Student: The target is a tryptophan synthase beta chain-like PALP domain-containing protein from Mesangiospermae: QLSGNKVRKLEFLLSDAVAQGADCVITVGGIQSNHCRATAVAAKYLNLDCYLILRTSKLLVDQDPGLVGNLLVERLLGAHIDLVSKEEYGKIGSVALADLLKKRLLEEGRKPYVIPVGGSNSLGTWGIY

The starting nanobody, numbered sequentially, is: DVQLVESGGGLVQPGGSLRLSCAASGDTSHIQSMGWYRQAPGKQRELVATISIYGFLEYADSVKGRFTISRDNAKNTVYLQMNSLRPEDTAVYYCNAKSLHVRRGLGDYWGQGTLVTVSS

Co-folded model of the target and the binder:
Amino acid sequence: QLSGNKVRKLEFLLSDAVAQGADCVITVGGIQSNHCRATAVAAKYLNLDCYLILRTSKLLVDQDPGLVGNLLVERLLGAHIDLVSKEEYGKIGSVALADLLKKRLLEEGRKPYVIPVGGSNSLGTWGIY
Amino acid sequence: DVQLVESGGGLVQPGGSLRLSCAASGDTSHIQSMGWYRQAPGKQRELVATISIYGFLEYADSVKGRFTISRDNAKNTVYLQMNSLRPEDTAVYYCNAKSLHVRRGLGDYWGQGTLVTVSS
């Protein structure tokens, strides 16, 4: 579950995404991240496609991750999911993973907006400028 | 669905080189990783090398330093450069792609295989 402060930060970032003309959002988290679920839910309400990079064990990357918990909600909402192992996540990092996906989506003609891990960034933290 | 077509197998002497190619076609938009597996007669299929959509590489210990996996995104093709080949590398090499579709879930796709024979 997200606290009230985290919900307001996510709302601010998604409003910024809409204002910038984004057609999809990208975020990163663990496979059962409440942040990722909340992002998928909110993106659906705003008619934005949602792209999730989810860190999990090597076993789940190689096999069907199932329909459990937050992953069930995200898949039922039609979020696009990339699973990465803990090893890949550790070597590449969440910021670089999101940037690589952003670059791919830009090449495909999309207009992605990256929401950082935990829903905070300089824009969301500051709220000014 | 994804279709995978391998090429580049053949007969080569020990110490030689071969380059395998695998072209992916069909619904390739949800591919998470591609790679190569091999199966020698009487043995189980084993991992050789994989590359993720984010460029993360994995190799079997037995091929590290001799084999290199790479991807050409424009051609939707992965390659396996095999150098310093040994008789124990003799096997049928299979291309593999793993995908996670929004609605269909996990897809695990295999090519028909290409034979590599390393023999004097």

Tutor: Every structure and outcome here is a prediction, with no binding measurements behind it.

Student: The first step makes binder substitutions Q32N, I53R and F56H. Q32 hydrogen-bonds to target D82 and the I81 and L83 backbone, I53 touches D82, and F56 lies against E87, E88 and K91. What happens?

Tutor: The design ranks far worse. R53 forms a salt bridge with D82 but nears the target's like-charged R104, while H56 keeps the old contacts. N32 loses the hydrogen bonds, probably because it is too short.

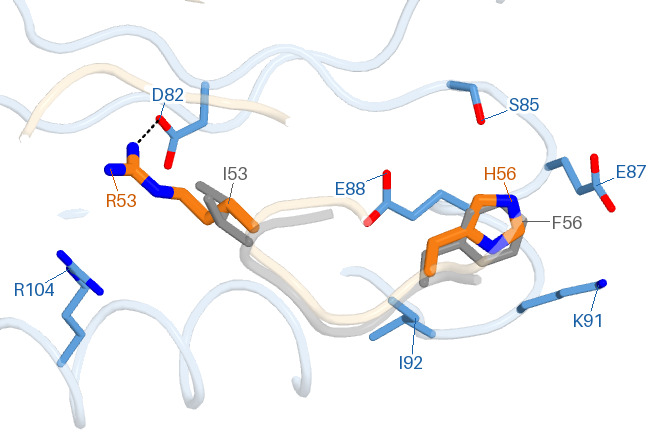
F56H and I53R near target D82, E87, E88, K91 and R104, with old side chains gray, new ones orange and target residues blue. These views use one predicted model apiece and draw its polar contacts as dashes; the discussion ignores those that don't recur across predictions.

Student: What about F56N with L106K? L106 rests against target Q63 and D64.

Tutor: That ranks worse. K106 hydrogen-bonds to the target's V61 backbone and N56 to K91, but the E87 contact goes. New polar bonds may not repay losing a broad ring.

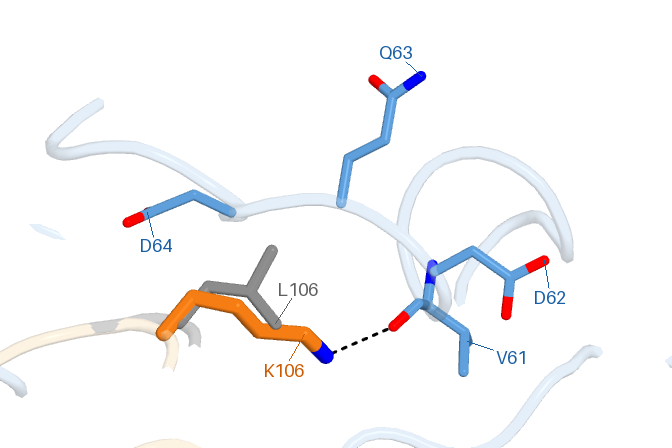
L106K beside target V61, D62, Q63 and D64.

Student: Next come H30Y, S52T and F56Y. H30 grazes target H80, and S52 hydrogen-bonds to E88.

Tutor: This ranks better and becomes the current lead. Y30 settles against H80, T52 adds packing to its E88 bond, and Y56 retains the ring's contacts. A snugger fit may explain the shared gain.

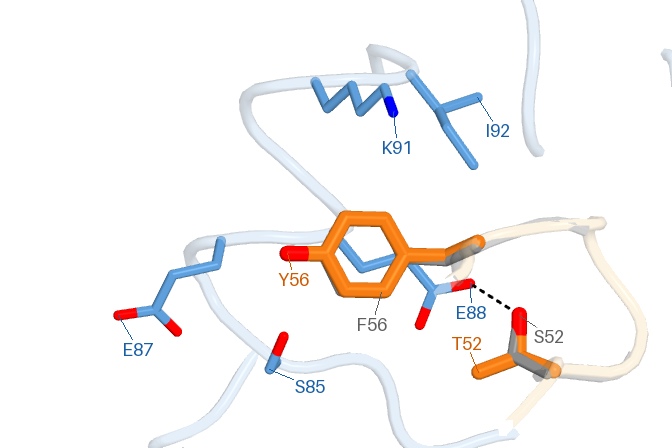
F56Y and S52T near target E87, E88 and K91.

Student: And Y56R with G105R? Y56 covers target E87, E88 and K91, while G105 brushes R75.

Tutor: It is predicted to bind far worse, and the model cannot place it reliably. Losing the ring or putting positive charge near R75 could be responsible.

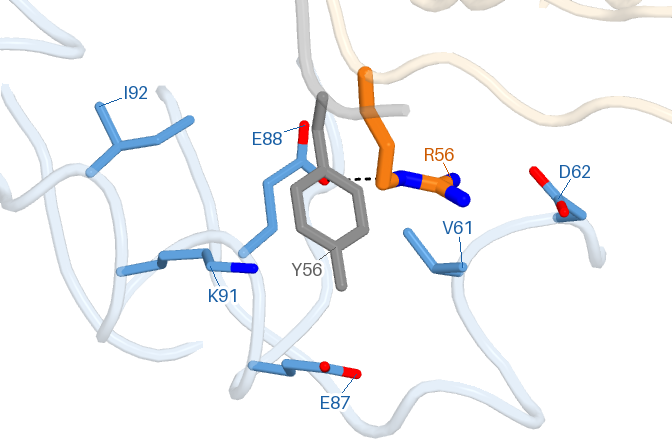
Y56R with target E87, E88 and K91.

Student: Suppose we make Y54R and L106E, the latter beside target Q63 and D64. Y54 nestles among target I53, V84, L97, L100 and L101 and hydrogen-bonds to D82.

Tutor: The pair ranks far lower, with no dependable binding geometry. A largely hydrophobic pocket probably disfavors arginine, and glutamate could repel D64.

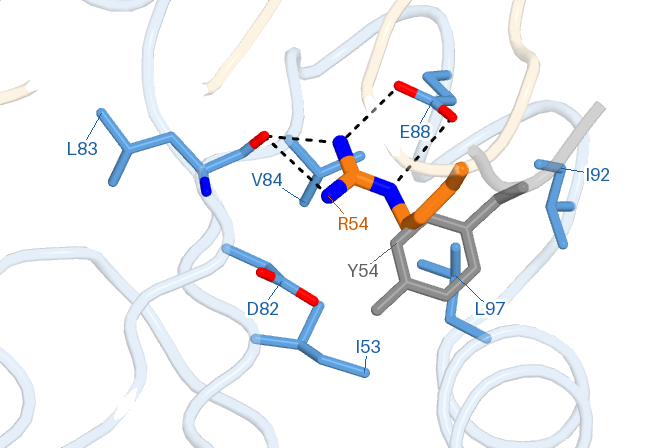
Y54R with target I53, D82, V84 and L97.

Student: How do Y30D and Y54I fare, replacing the rings at target H80 and in that pocket?

Tutor: They are predicted to be very harmful, leaving the placement uncertain. Isoleucine is hydrophobic but lacks tyrosine's reach and hydroxyl, which may matter, though Y30D could contribute.

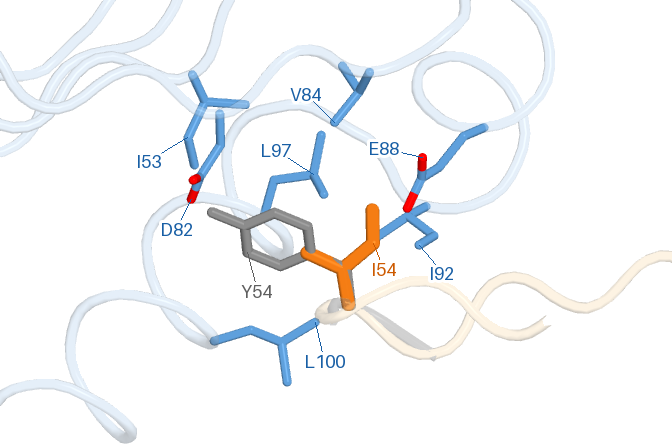
Y54I laid onto the earlier design's pose, near target I53, D82, V84 and L97.

Student: What of Y56R with L106V, at the target's E88 helix and Q63 loop respectively?

Tutor: Binding is much less likely, by the model, and no trustworthy complex emerges. Both designs with R56 fare badly, suggesting that nearby glutamates are not enough to make arginine fit.

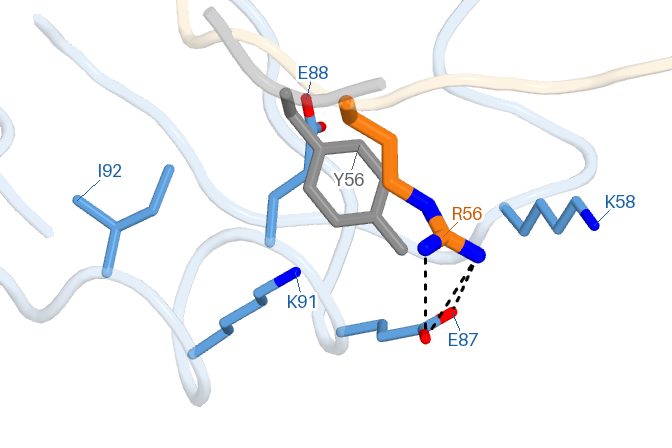
Y56R with target K58, E87, E88 and K91.

Student: Take Y30H, T52Q and L106Q, where the old residues meet target H80, E88 and Q63/D64 respectively.

Tutor: They rank far worse. Q52 hydrogen-bonds to target S85, Q106 to the loop backbone, and the binder's 54–56 backbone to E88. However, H30 leaves H80 and Q32 loses its D82 bond, so the new bonds may come at the cost of the original fit.

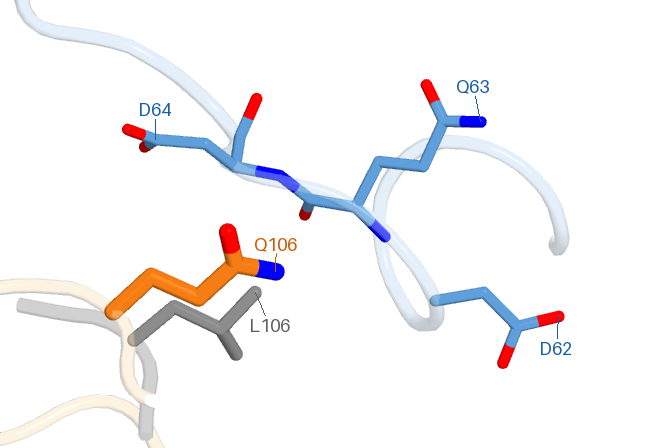
L106Q beside target D62, Q63 and D64.

Student: Now Y54N, Y56Q and L100F. The tyrosines occupy the pocket and helix face, and binder L100 touches target P65, I81 and L83.

Tutor: This ranks far lower, without a credible docking arrangement. Replacing both rings with small amides plausibly removes too much contact surface.

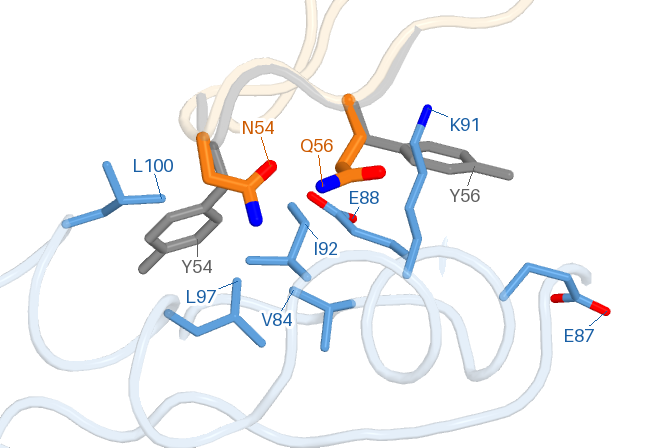
Y54N and Y56Q laid onto the earlier design's pose, near target V84, E88, K91 and L97.

Student: And L100F with L106T, changing the leucines at target P65/I81/L83 and Q63/D64?

Tutor: That is predicted to bind better and becomes the current lead. F100 keeps leucine's contacts and reaches target R75, while T106 hydrogen-bonds to the Q63 and D64 backbone. Binder V102 trades H80 for R75. Fuller packing and a short polar side chain may both help.

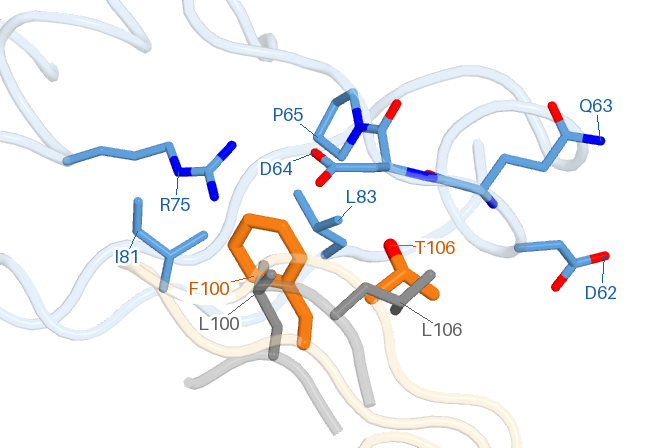
L100F and L106T among target Q63, D64, P65, R75, I81 and L83.

Student: What about Y54H in the pocket, plus K98Y, whose lysine starts out against target D62?

Tutor: The model ranks it far worse and leaves its position unresolved. Histidine may be too small and polar for the pocket, although K98Y also removes a positive charge near D62.

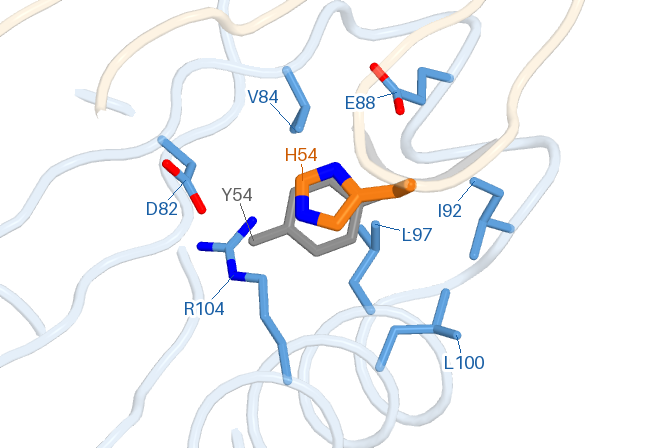
Y54H laid onto the earlier design's pose, near target D82, V84, L97 and L100.

Student: Consider I53V, V102P and R103K. Binder I53 originally touches target D82, V102 contacts R75 and bonds to it through its backbone, and R103 skims R75 and L76.

Tutor: Together they rank higher, giving a new current lead. P102 keeps the R75 bond and touches G78, while V53 and K103 make only glancing contact. Binder S29 and Y30 engage target H80. Proline may steady the binder's loop, but its effect is not isolated.

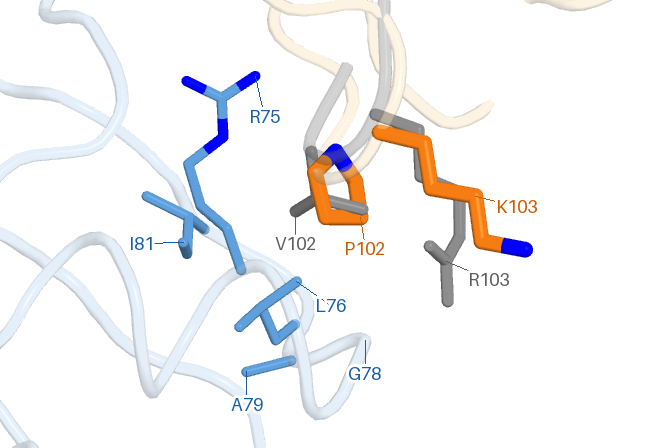
V102P and R103K near target R75, L76 and G78.

Student: What if we revert with Y56F, P102V and T106L? Y56 covers target E87, E88 and K91, P102 meets R75 and G78, and T106 bonds to D64.

Tutor: That ranks lower. F56 and V102 preserve their positions' contacts, but L106 makes no hydrogen bonds, and S29 and Y30 release H80. Those losses may explain the drop.

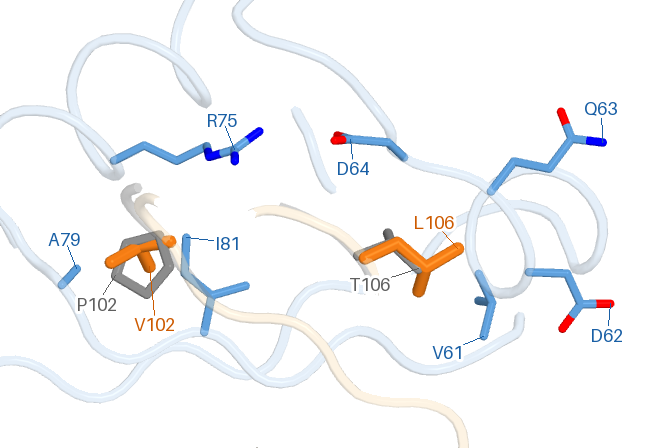
T106L and P102V near target D62, Q63, D64 and R75.

Student: And those same Y56F and T106L substitutions with V53L, whose valine grazes target R104?

Tutor: It is predicted to bind worse. L53 presses against R104, but the D64 bonds and S29's bond to H80 disappear. P102 stays this time, pointing toward Y56, T106 or both being useful.

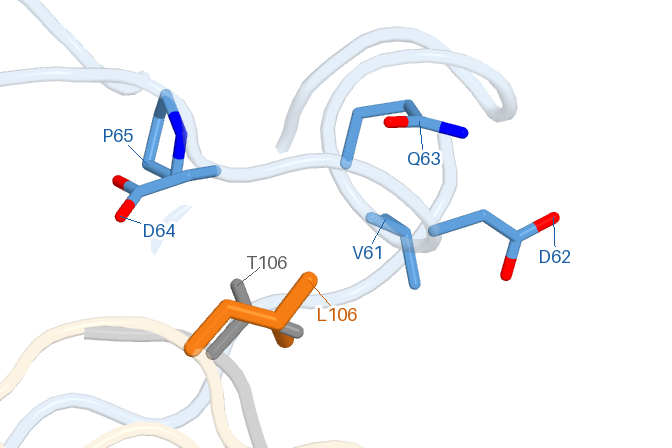
T106L beside target D62, Q63, D64 and P65.

Student: How about S29F, Y56L and G105L? S29's backbone bonds to target H80, Y56 spans E87, E88 and K91, and G105 lightly touches D64 and R75.

Tutor: These are predicted to be very harmful. F29 gains a patch including target Y51, R104 and L105, but L56 retains only E88, P102 loses R75, and T106 loses a D64 bond. The added surface apparently cannot compensate.

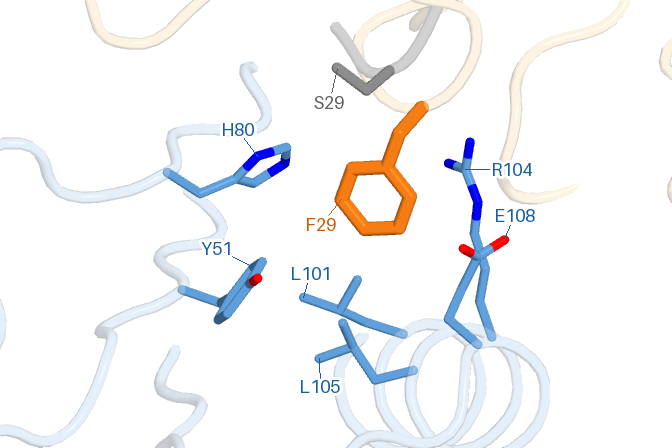
S29F near target Y51, H80, R104, L105 and E108.

Student: Then Y54V and E58D? Y54 fills the pocket, and E58 only brushes target K58 in the current lead.

Tutor: The result ranks far worse. V54 touches target V84, I92 and L97 but loses D82, I53, L100 and L101, and D58 has no lasting contact. An underfilled pocket is a likely cause.

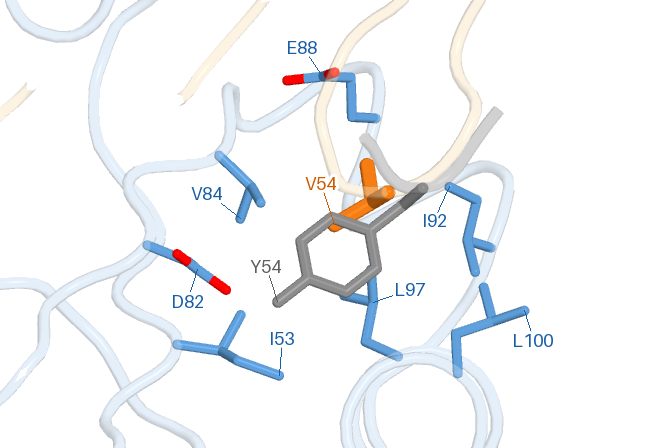
Y54V with target I53, D82, V84, I92, L97 and L100.

Student: What happens with Y54W in that pocket and P102E at target R75 and G78?

Tutor: It is far less likely to bind, by the model. W54 keeps most pocket contacts but hydrogen-bonds to the L83 backbone instead of D82. E102 forms no salt bridge with R75, and S29 and Y30 lose H80. Tyrosine's hydroxyl or proline's rigidity may be missed.

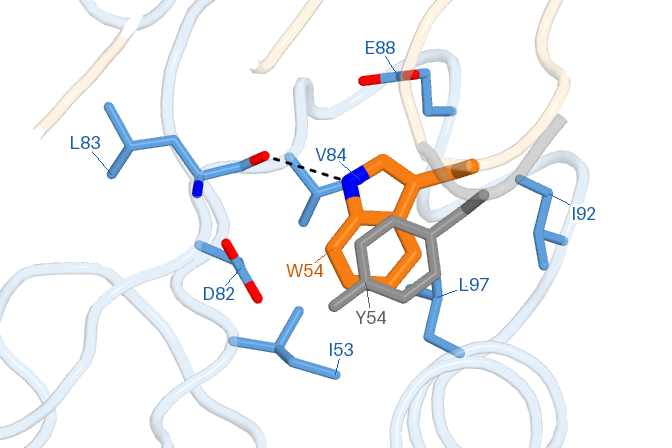
Y54W with target I53, D82, L83, V84 and L97.

Student: And S99T with G107T, where neither old residue consistently touches the target?

Tutor: This ranks better and becomes the current lead. Neither threonine holds a target contact either. Binder K98 gains a hydrogen bond to the D62 backbone, while T106 loses one to D64. The contacts do not clearly explain the gain, though branched side chains might stiffen the loop.

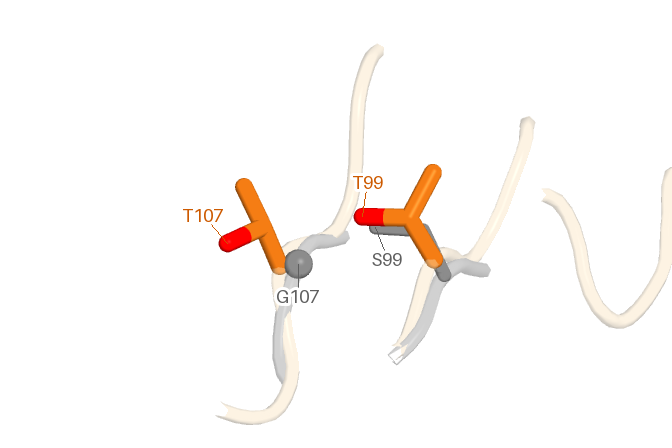
S99T and G107T, with no target residue close enough to be drawn.

Student: Which design is best overall?

Tutor: That one, which ranks far better than the start and has a confidently predicted interface. It carries H30Y, S52T, I53V, F56Y, S99T, L100F, V102P, R103K, L106T and G107T: DVQLVESGGGLVQPGGSLRLSCAASGDTSYIQSMGWYRQAPGKQRELVATITVYGYLEYADSVKGRFTISRDNAKNTVYLQMNSLRPEDTAVYYCNAKTFHPKRGTTDYWGQGTLVTVSS

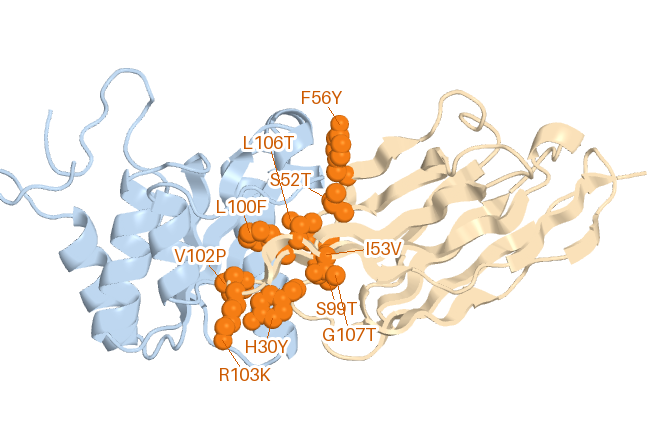
The final complex, with the target pale blue, the binder pale orange and side chains differing from the start as orange spheres.

Student: What does this target want from a binder?

Tutor: The predictions favor tyrosine at binder 54, filling the hydrophobic pocket while bonding to target D82, and glutamine at 32, long enough to bond to the I81–L83 strand. They favor aromatic rings at binder 30, 56 and 100, against target H80, the E87/E88/K91 face and the P65/R75/I81/L83 patch respectively.

Around these, they favor small hydroxyl-bearing side chains at binder 52 and 106, by target E88 and D64, and proline at 102 by R75. Binder E58 pairs with target K58, and binder K98 meets D62.

They disfavor replacing Y54, removing the ring at 56, or gaining new contacts at the expense of established ones. Since substitutions always come in groups, each single-position preference remains an inference.